# Substitutions in a minibinder against a Synechococcus pyridoxamine 5'-phosphate oxidase family protein

The target was a pyridoxamine 5'-phosphate oxidase family protein from an unclassified Synechococcus.

Target sequence: MSAQEKLKALLEGQPVASLAVLDHGSPAVSLVPFVVQWDPLRFAIVISDLSSHTQALRADPRASLLIHEPPTPGDPRSNHALPRVMVSGKAQFLSRKEAQAQGFEALYRAKYEIAEMILGLADFHFCQITPTGGSFIQGFGQAFRLSGPNLDQLEHLGRS

Starting binder: HEEERREDRDEEVIERIAKIVEYVLYAPKNKDDPDDWDIEVLLIYIQDLLEASDGDSDEVWDLIFKALREIRKIARRRH

Modelled complex:
Amino acid sequence: MSAQEKLKALLEGQPVASLAVLDHGSPAVSLVPFVVQWDPLRFAIVISDLSSHTQALRADPRASLLIHEPPTPGDPRSNHALPRVMVSGKAQFLSRKEAQAQGFEALYRAKYEIAEMILGLADFHFCQITPTGGSFIQGFGQAFRLSGPNLDQLEHLGRS
Amino acid sequence: HEEERREDRDEEVIERIAKIVEYVLYAPKNKDDPDDWDIEVLLIYIQDLLEASDGDSDEVWDLIFKALREIRKIARRRH
């Protein structure tokens, strides 16, 4: 598989992302479910008004996502080489109509069977994260800077 | 009082956790059990809500232990 194909498989094949936000100017990290769309690449997370990261993103929309493969079962050394993507971006909360019109609601329901229950709760909202840049590590020490509207223009960050 | 707003938020958080737990315990299932992704997301949402309440309430911990016990039963019925 090409590096671009591995990037797409990673972003589409994981159930959760690590989310970094600024909470009163301090970094805060949490786990969130997410969905991804392409052309251009956009993420949506579904989060509750009751959660602290939601309040943080409403006050300061700067966000980062980390999405990584799990360790290989039975191989503790796999923790040292997990394929992973780090994305910097900006958050924008969407109304239910906007999320539906952009296709995020359908993607969320397709990815998670619990989606109908969660979306029945009025305090849960779609929050779009639009990438501004990122990096991809394939797990063999290769690192790439990501650019382009789908973050699929990979620049190898190797040393001579 | 800011203390009263905090107590109101804690009550709302407890209510939300209870709704998620009630879904795990009592929602009708038309398909196979929730997959590992659904279980993981429900636990994440419960933990997010717990962090919003500072996580010190015995009521919140009771709800969490009930939810974990039911999720463990669901996982054991797989395969």

All structures and outcomes below were computed with a structural model, so they are plausible predictions that no measurement has checked.

## Round 1: Asp38Val

Asp38Val, in the binder's second helix, was predicted to bind more weakly than the starting design. The aspartate had rested against target Tyr112, Glu113 and Ile114, hydrogen-bonding to the backbone of the last two. With valine, the binder could not be placed reliably. Valine removed a negative charge near target Glu113, but its side chain cannot hydrogen-bond, which probably cost more than was gained.

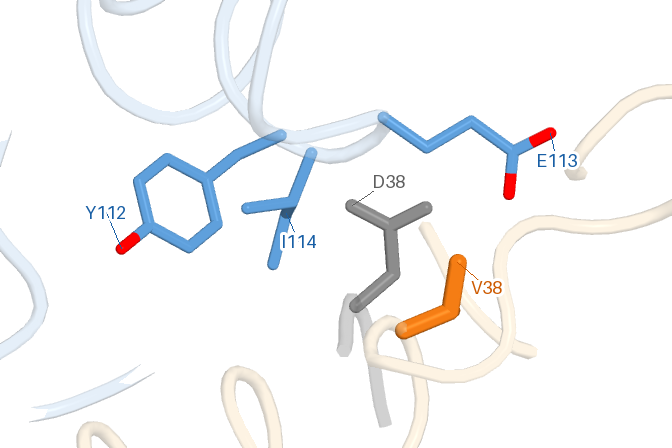
Asp38Val beside target Tyr112, Glu113 and Ile114, with the old side chain in gray, the new one in orange and target residues in blue. Throughout, dashed lines are the polar contacts of just the one model drawn; the text goes by what most predictions agree on, which may be fewer bonds.

## Round 2: Asp38Thr + Tyr45Ile

Predicted binding was also weaker with Asp38Thr + Tyr45Ile, so the starting design remained the running best. Binder Tyr45, on the second helix, had nestled among target Pro33, Val46, Ile118 and Phe124, with hydrogen bonds to target Tyr108 and the Val46 backbone. The variant gave no trustworthy complex. Isoleucine lacks tyrosine's reach and hydroxyl, but this round alone could not separate the two substitutions.

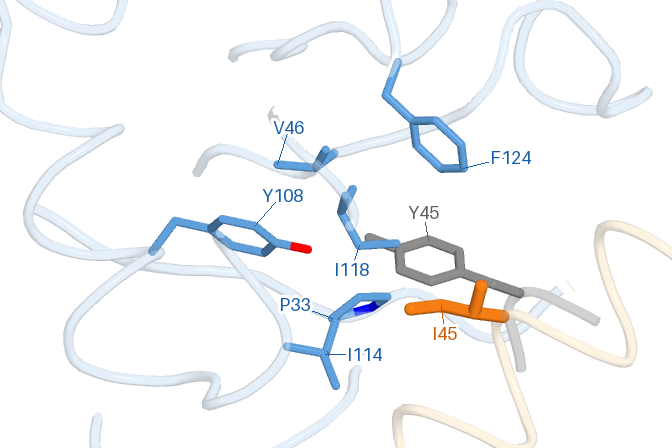
Tyr45Ile among target Pro33, Val46, Tyr108, Ile118 and Phe124.

## Round 3: Trp37Phe + Tyr45Ala

The Trp37Phe + Tyr45Ala variant was predicted to bind more weakly and was dropped. Binder Trp37, early in the second helix, had covered target Gly13, Gln14, Pro15 and Lys111. Both substitutions shrank aromatic residues, and the binding mode became uncertain. Lost packing was a likely cause, though either position could have been responsible.

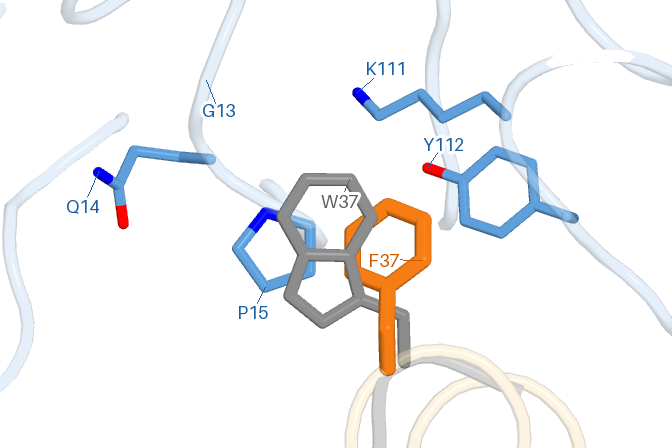
Trp37Phe next to target Gly13, Gln14, Pro15 and Lys111.

## Round 4: Arg16Glu + Tyr45Phe

Arg16Glu + Tyr45Phe weakened predicted binding relative to the starting design. From the first helix, binder Arg16 had formed a salt bridge with target Asp123 and lain against Leu50, Leu121 and Phe124. No dependable arrangement emerged for the variant. Glutamate would face Asp123 with a like charge, while phenylalanine would lose the hydrogen bonds of the tyrosine hydroxyl. Either could explain the result.

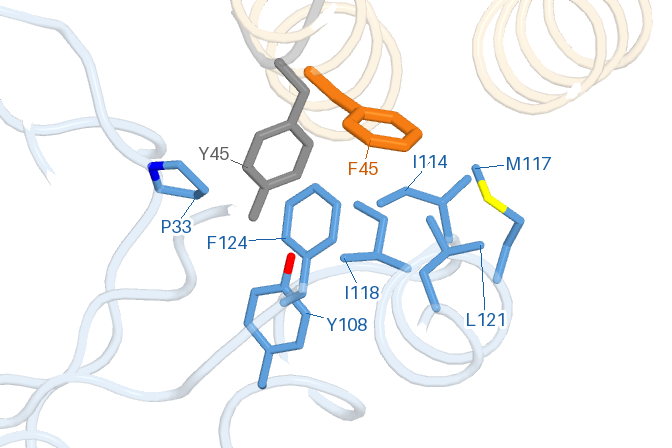
Tyr45Phe among target Pro33, Tyr108, Ile118 and Phe124.

## Round 5: Asp54His

Asp54His left predicted binding about the same and was not kept. Neither side chain at this binder loop position made lasting contact with the target, which fitted the neutral outcome.

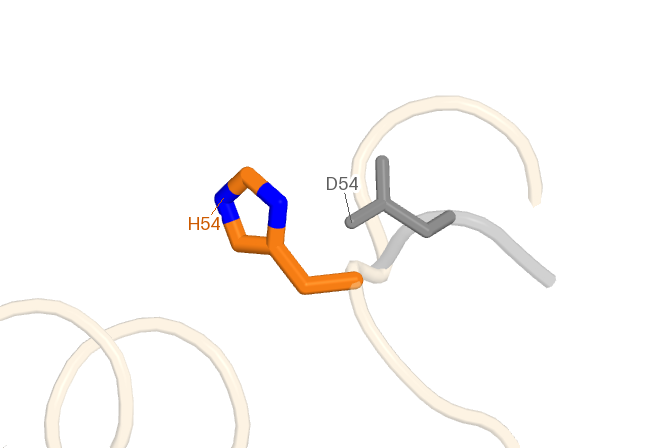
Asp54His, with the old binder laid onto the new pose and no target residue near enough to draw.

## Round 6: Ala27Arg

With Ala27Arg, the binder was predicted to bind more tightly, and this variant became the running best. The position lay in a binder loop, and neither alanine nor arginine touched the target consistently in this comparison. The contacts therefore did not explain the gain. Added positive charge may have helped this acidic binder at longer range.

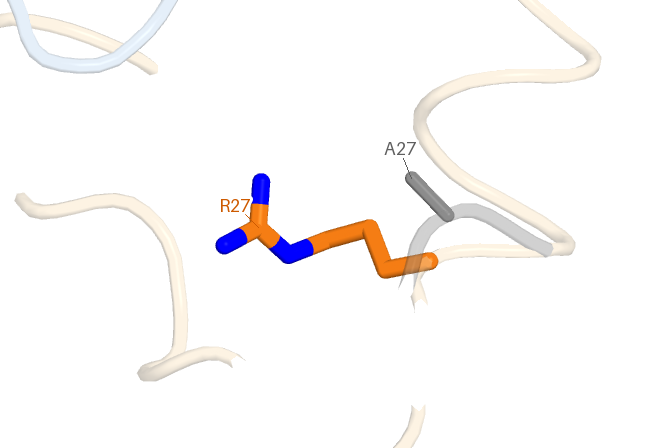
Ala27Arg, with no target residue close enough to be shown.

## Round 7: Ala52Asn

Ala52Asn was predicted to bind far more weakly than the new running best. Binder Ala52, late in the second helix, had only grazed target Leu50, yet the asparagine variant had no convincing placement. A larger polar side chain may have fitted poorly beside that leucine. Asparagine is also much less favorable in a helix than alanine.

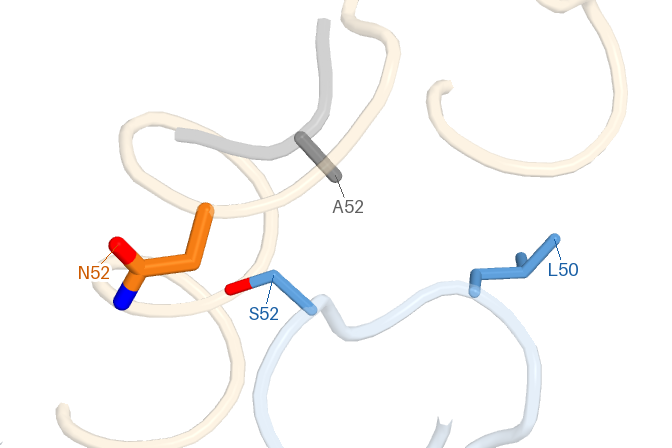
Ala52Asn near target Leu50 and Ser52.

## Round 8: Asp38Glu

A large drop in predicted binding followed Asp38Glu. In the running best, binder Asp38 hydrogen-bonded to the backbone of target Glu113 while sitting near its negative side chain. The variant could not be positioned with confidence. Glutamate kept the unfavorable charge, and its extra methylene probably spoiled the geometry of the backbone hydrogen bond.

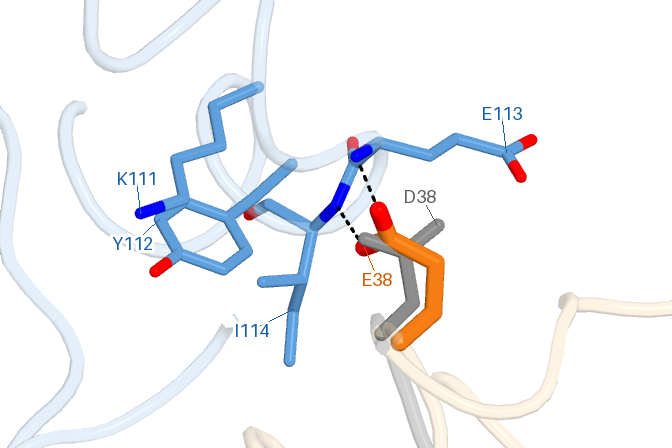
Asp38Glu beside target Lys111, Tyr112, Glu113 and Ile114.

## Round 9: Glu40Asp

The binder carrying Glu40Asp was predicted to bind much more weakly. Binder Glu40, on the second helix, had leaned on target Val16, and the aspartate version yielded no reliable complex. Since the charge was unchanged, shorter reach or aspartate's lower helix propensity seemed the likelier cause.

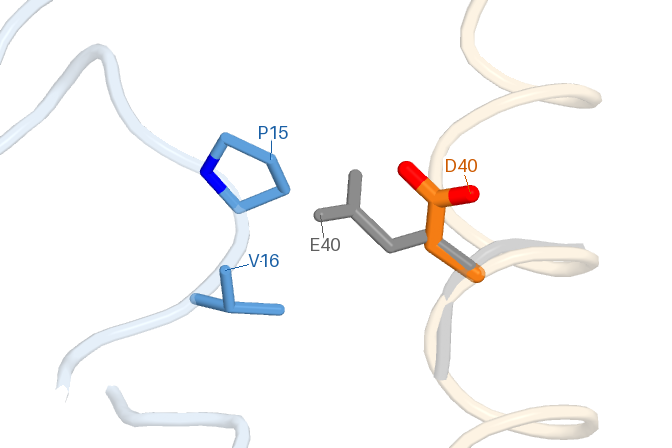
Glu40Asp next to target Pro15 and Val16.

## Round 10: Arg9Asp

Arg9Asp made predicted binding far weaker and was discarded. Binder Arg9, on the first helix, had hydrogen-bonded to the backbone of target Leu50. Aspartate made no persistent contact, and binder Arg16 lost its packing against Leu50 too. A short acid cannot replace a long hydrogen-bond donor, and the change apparently loosened the neighboring interface.

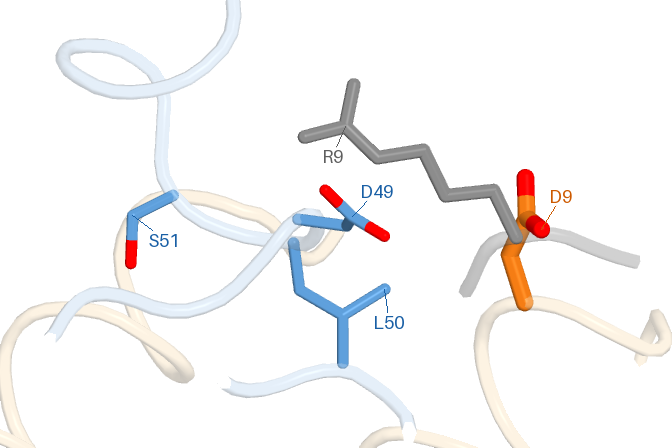
Arg9Asp near target Asp49, Leu50 and Ser51.

## Round 11: Asp38Thr

Asp38Thr was predicted to bind more tightly and joined Ala27Arg in the running best. Threonine gave up the contact with target Tyr112 but kept the hydrogen bond to the Glu113 backbone and the packing against Ile114, now without charge repulsion. Binder Ile20 also gained contacts with target Ile118 and Phe124, and binder Tyr23 gained a hydrogen bond to the target Glu113 backbone.

Taken with valine and glutamate, this suggested that the site preferred a short, neutral side chain able to hydrogen-bond. It also pointed to Tyr45Ile as the problem in round 2, although that variant lacked Arg27.

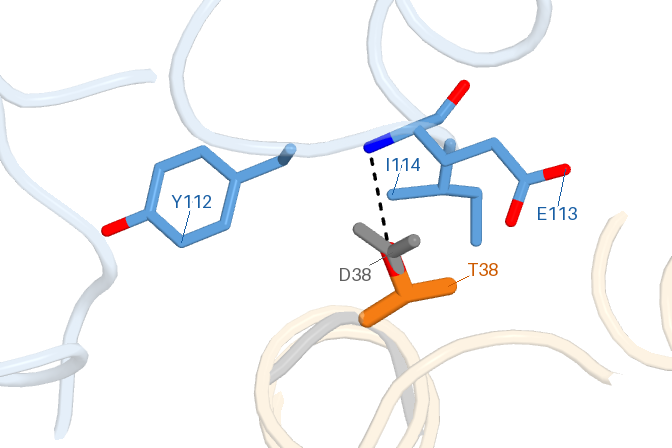
Asp38Thr beside target Tyr112, Glu113 and Ile114.

## Round 12: Ile20Leu + Tyr23Glu

Together, Ile20Leu + Tyr23Glu gave much weaker predicted binding. On the first helix, binder Ile20 had touched target Met117, Ile118 and Phe124, while binder Tyr23 had hydrogen-bonded to target Glu113 and lain over Ile114 and Met117. The variant's placement was unresolved. Replacing a ring with an acid beside Glu113 was a plausible cause, but leucine's different shape could also have contributed.

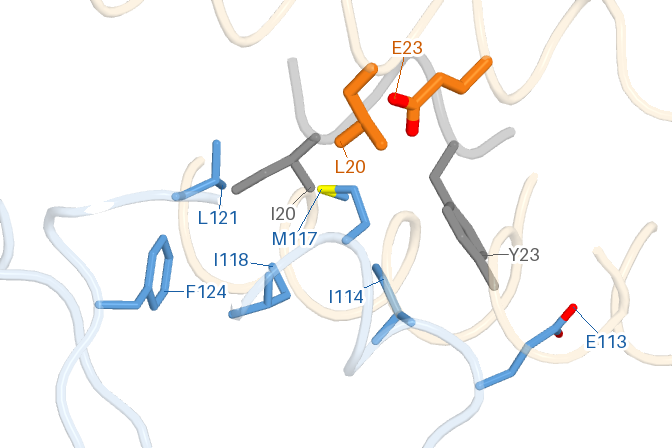
Ile20Leu + Tyr23Glu, laid onto the earlier design's pose, near target Glu113, Ile114, Met117, Ile118 and Phe124.

## Round 13: Tyr45Ile

On its own, Tyr45Ile was predicted to bind far more weakly than the running best. No credible complex remained, and this time the loss could be assigned to binder position 45. Isoleucine presumably could not fill the space among target Pro33, Val46, Ile118 and Phe124, and it had no hydroxyl to offer target Tyr108 or the Val46 backbone.

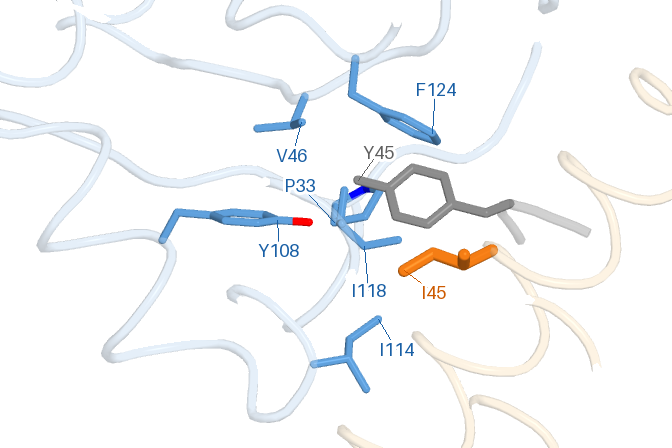
Tyr45Ile with target Pro33, Val46, Tyr108, Ile114, Ile118 and Phe124.

## Round 14: Tyr23Phe + Asp56Ile

Tyr23Phe + Asp56Ile tightened predicted binding, and both were carried forward. Binder Phe23 still lay against target Glu113, Ile114 and Met117, so the tyrosine's hydrogen bonds appeared dispensable. Binder loop position 56 had no stable target contact before or after, and binder Ile20 lost touch with target Phe124. These contacts did not account for the gain, and neither substitution could be credited alone.

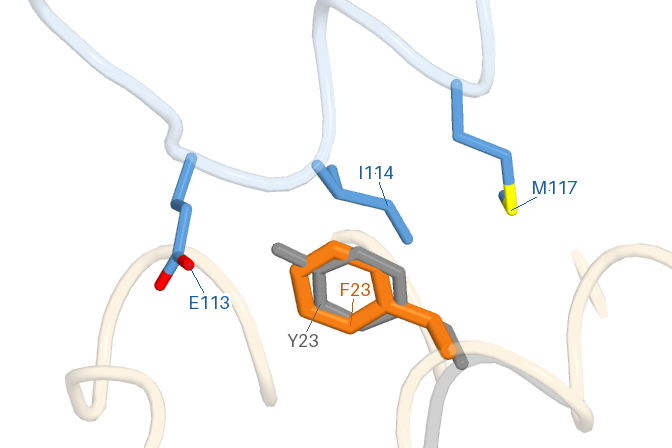
Tyr23Phe against target Glu113, Ile114 and Met117.

## Round 15: Val41Ala + Ile44Thr

The variant with Val41Ala + Ile44Thr was predicted to bind more tightly and became the running best. On the second helix, binder Ala41 retained valine's contacts with target Pro33 and Tyr112, while binder Thr44 kept target Leu31 but lost Val16. Elsewhere, binder Thr38 gained packing against target Glu113, whereas binder Arg9 and Ile20 stopped packing against target Leu50 and Met117, respectively. Smaller side chains may have let the helix settle differently, but the two were only tested together.

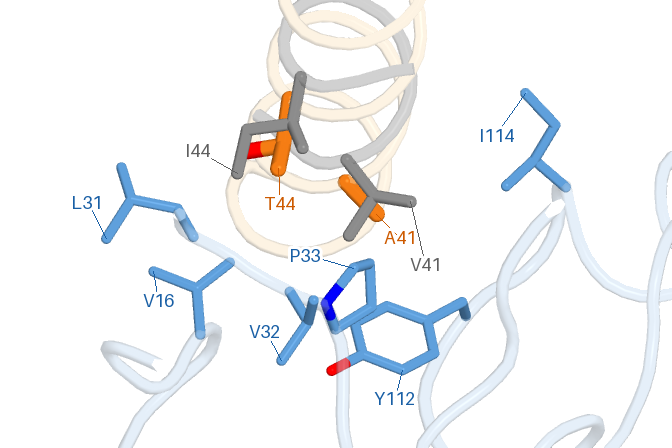
Val41Ala + Ile44Thr facing target Val16, Leu31, Pro33 and Tyr112.

## Round 16: Ala52Asn

Tried on the updated running best, Ala52Asn was again predicted to bind far more weakly. Binder Ala52 still only brushed target Leu50, and asparagine again left the binding mode in doubt. The repeat suggested that even a marginal contact position could be restricted by space or helix stability.

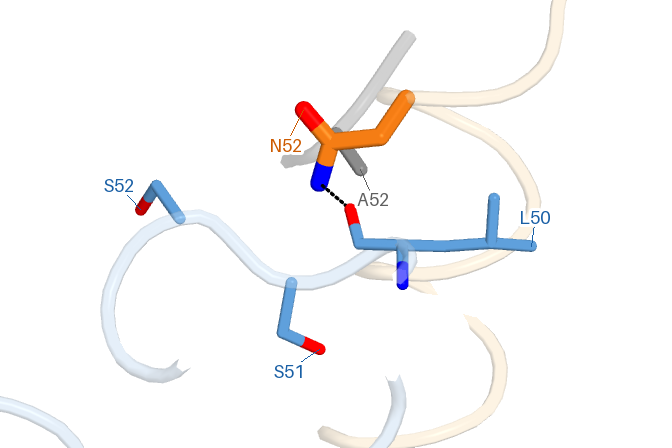
Ala52Asn beside target Leu50, Ser51 and Ser52.

## Round 17: Tyr45Ile + Ala52Asn

Predicted binding fell sharply with Tyr45Ile + Ala52Asn. The pair removed the binder tyrosine that bonded to target Tyr108 and the Val46 backbone, and replaced the alanine next to target Leu50. As with each substitution separately, the binder found no well-defined position.

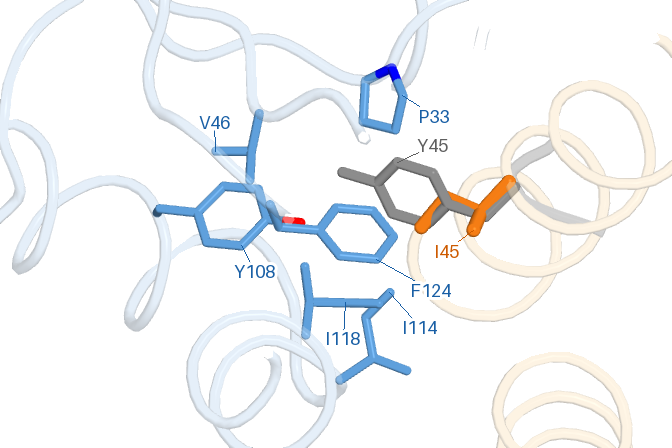
Tyr45Ile surrounded by target Pro33, Val46, Tyr108, Ile118 and Phe124.

## Round 18: Trp37Thr

Trp37Thr was predicted to bind about as tightly as the running best, which kept its tryptophan. Threonine lost target Gly13 and Gln14, held on to Pro15 and Lys111, and picked up Tyr112. The large ring evidently was not essential here, perhaps because the new contact compensated.

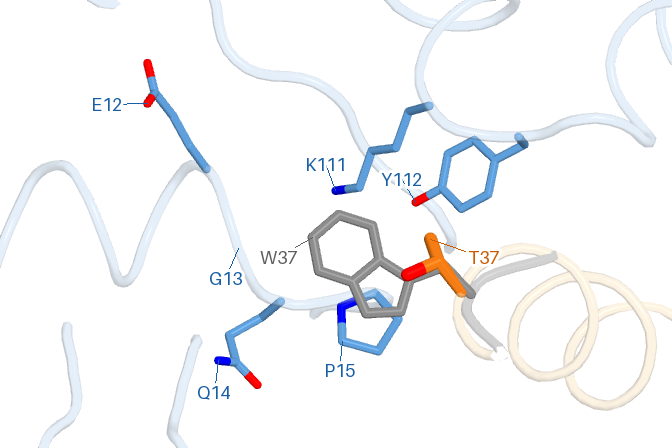
Trp37Thr near target Gly13, Gln14, Pro15, Lys111 and Tyr112.

## Round 19: Ile20Met + Leu42Val

Ile20Met + Leu42Val made little difference to predicted binding and was not adopted. Binder Met20 reached target Ile114, Met117 and Phe124 in place of Ile118, and binder Val42 touched target Ile114 as leucine had. Binder Lys19 gained target Met117 while binder Phe23 lost it, and binder Arg16 lost target Leu50 and Phe124. The gains and losses may have canceled out.

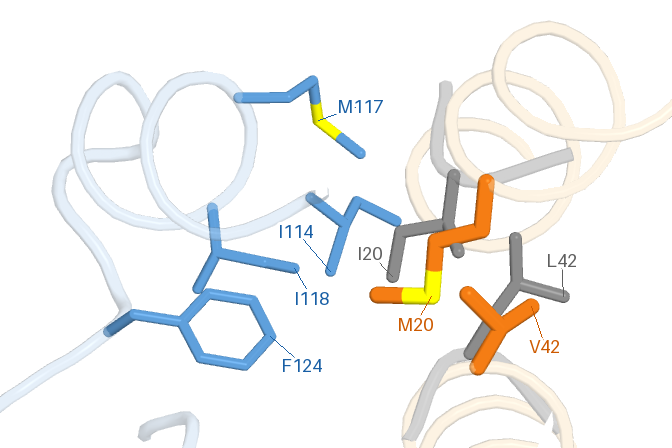
Ile20Met + Leu42Val beside target Ile114, Met117, Ile118 and Phe124.

## The final design and what the target wants

The best design overall carried Tyr23Phe + Ala27Arg + Asp38Thr + Val41Ala + Ile44Thr + Asp56Ile. It was predicted to bind far more tightly than the starting design, with a confidently modelled interface.

Final binder: HEEERREDRDEEVIERIAKIVEFVLYRPKNKDDPDDWTIEALLTYIQDLLEASDGISDEVWDLIFKALREIRKIARRRH

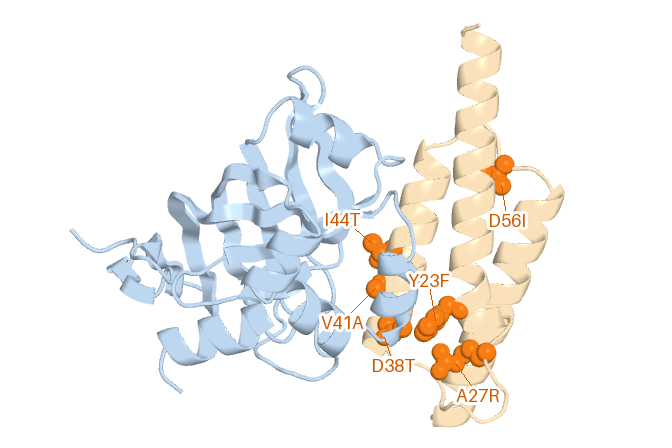
The whole final complex, with the target in pale blue, the binder in pale orange and side chains that differ from the start as orange spheres.

The predictions favored tyrosine at binder position 45, where it packed against target Pro33, Ile118 and Phe124 and hydrogen-bonded to Tyr108 and the Val46 backbone. Every variant that replaced it fared worse. At binder position 38 they favored threonine, a short, uncharged partner for the target Glu113 backbone.

On the binder's first helix, the favored design had Arg16 paired with target Asp123, a hydrophobic residue at 20 and an aromatic ring at 23 over target Ile114 and Met117. Binder Arg27 and Lys31 both formed salt bridges with target Glu113 in the final complex, suggesting that positive charge suited that edge. Binder Glu12, Val13 and Leu49 gathered around target Leu50, and binder Asp48 hydrogen-bonded to target Ser51, though none of these four was varied. Smaller residues at binder positions 41 and 44 were favored as a pair, and position 37 accepted threonine as well as tryptophan.

The predictions argued against valine or glutamate at binder position 38, isoleucine at 45, asparagine at 52 and aspartate at 40. They also disfavored aspartate at 9, even though Arg9 made no steady contact in the final complex. Glutamate at 16 or 23, each close to a target acid, looked risky too, but that evidence came only from paired substitutions.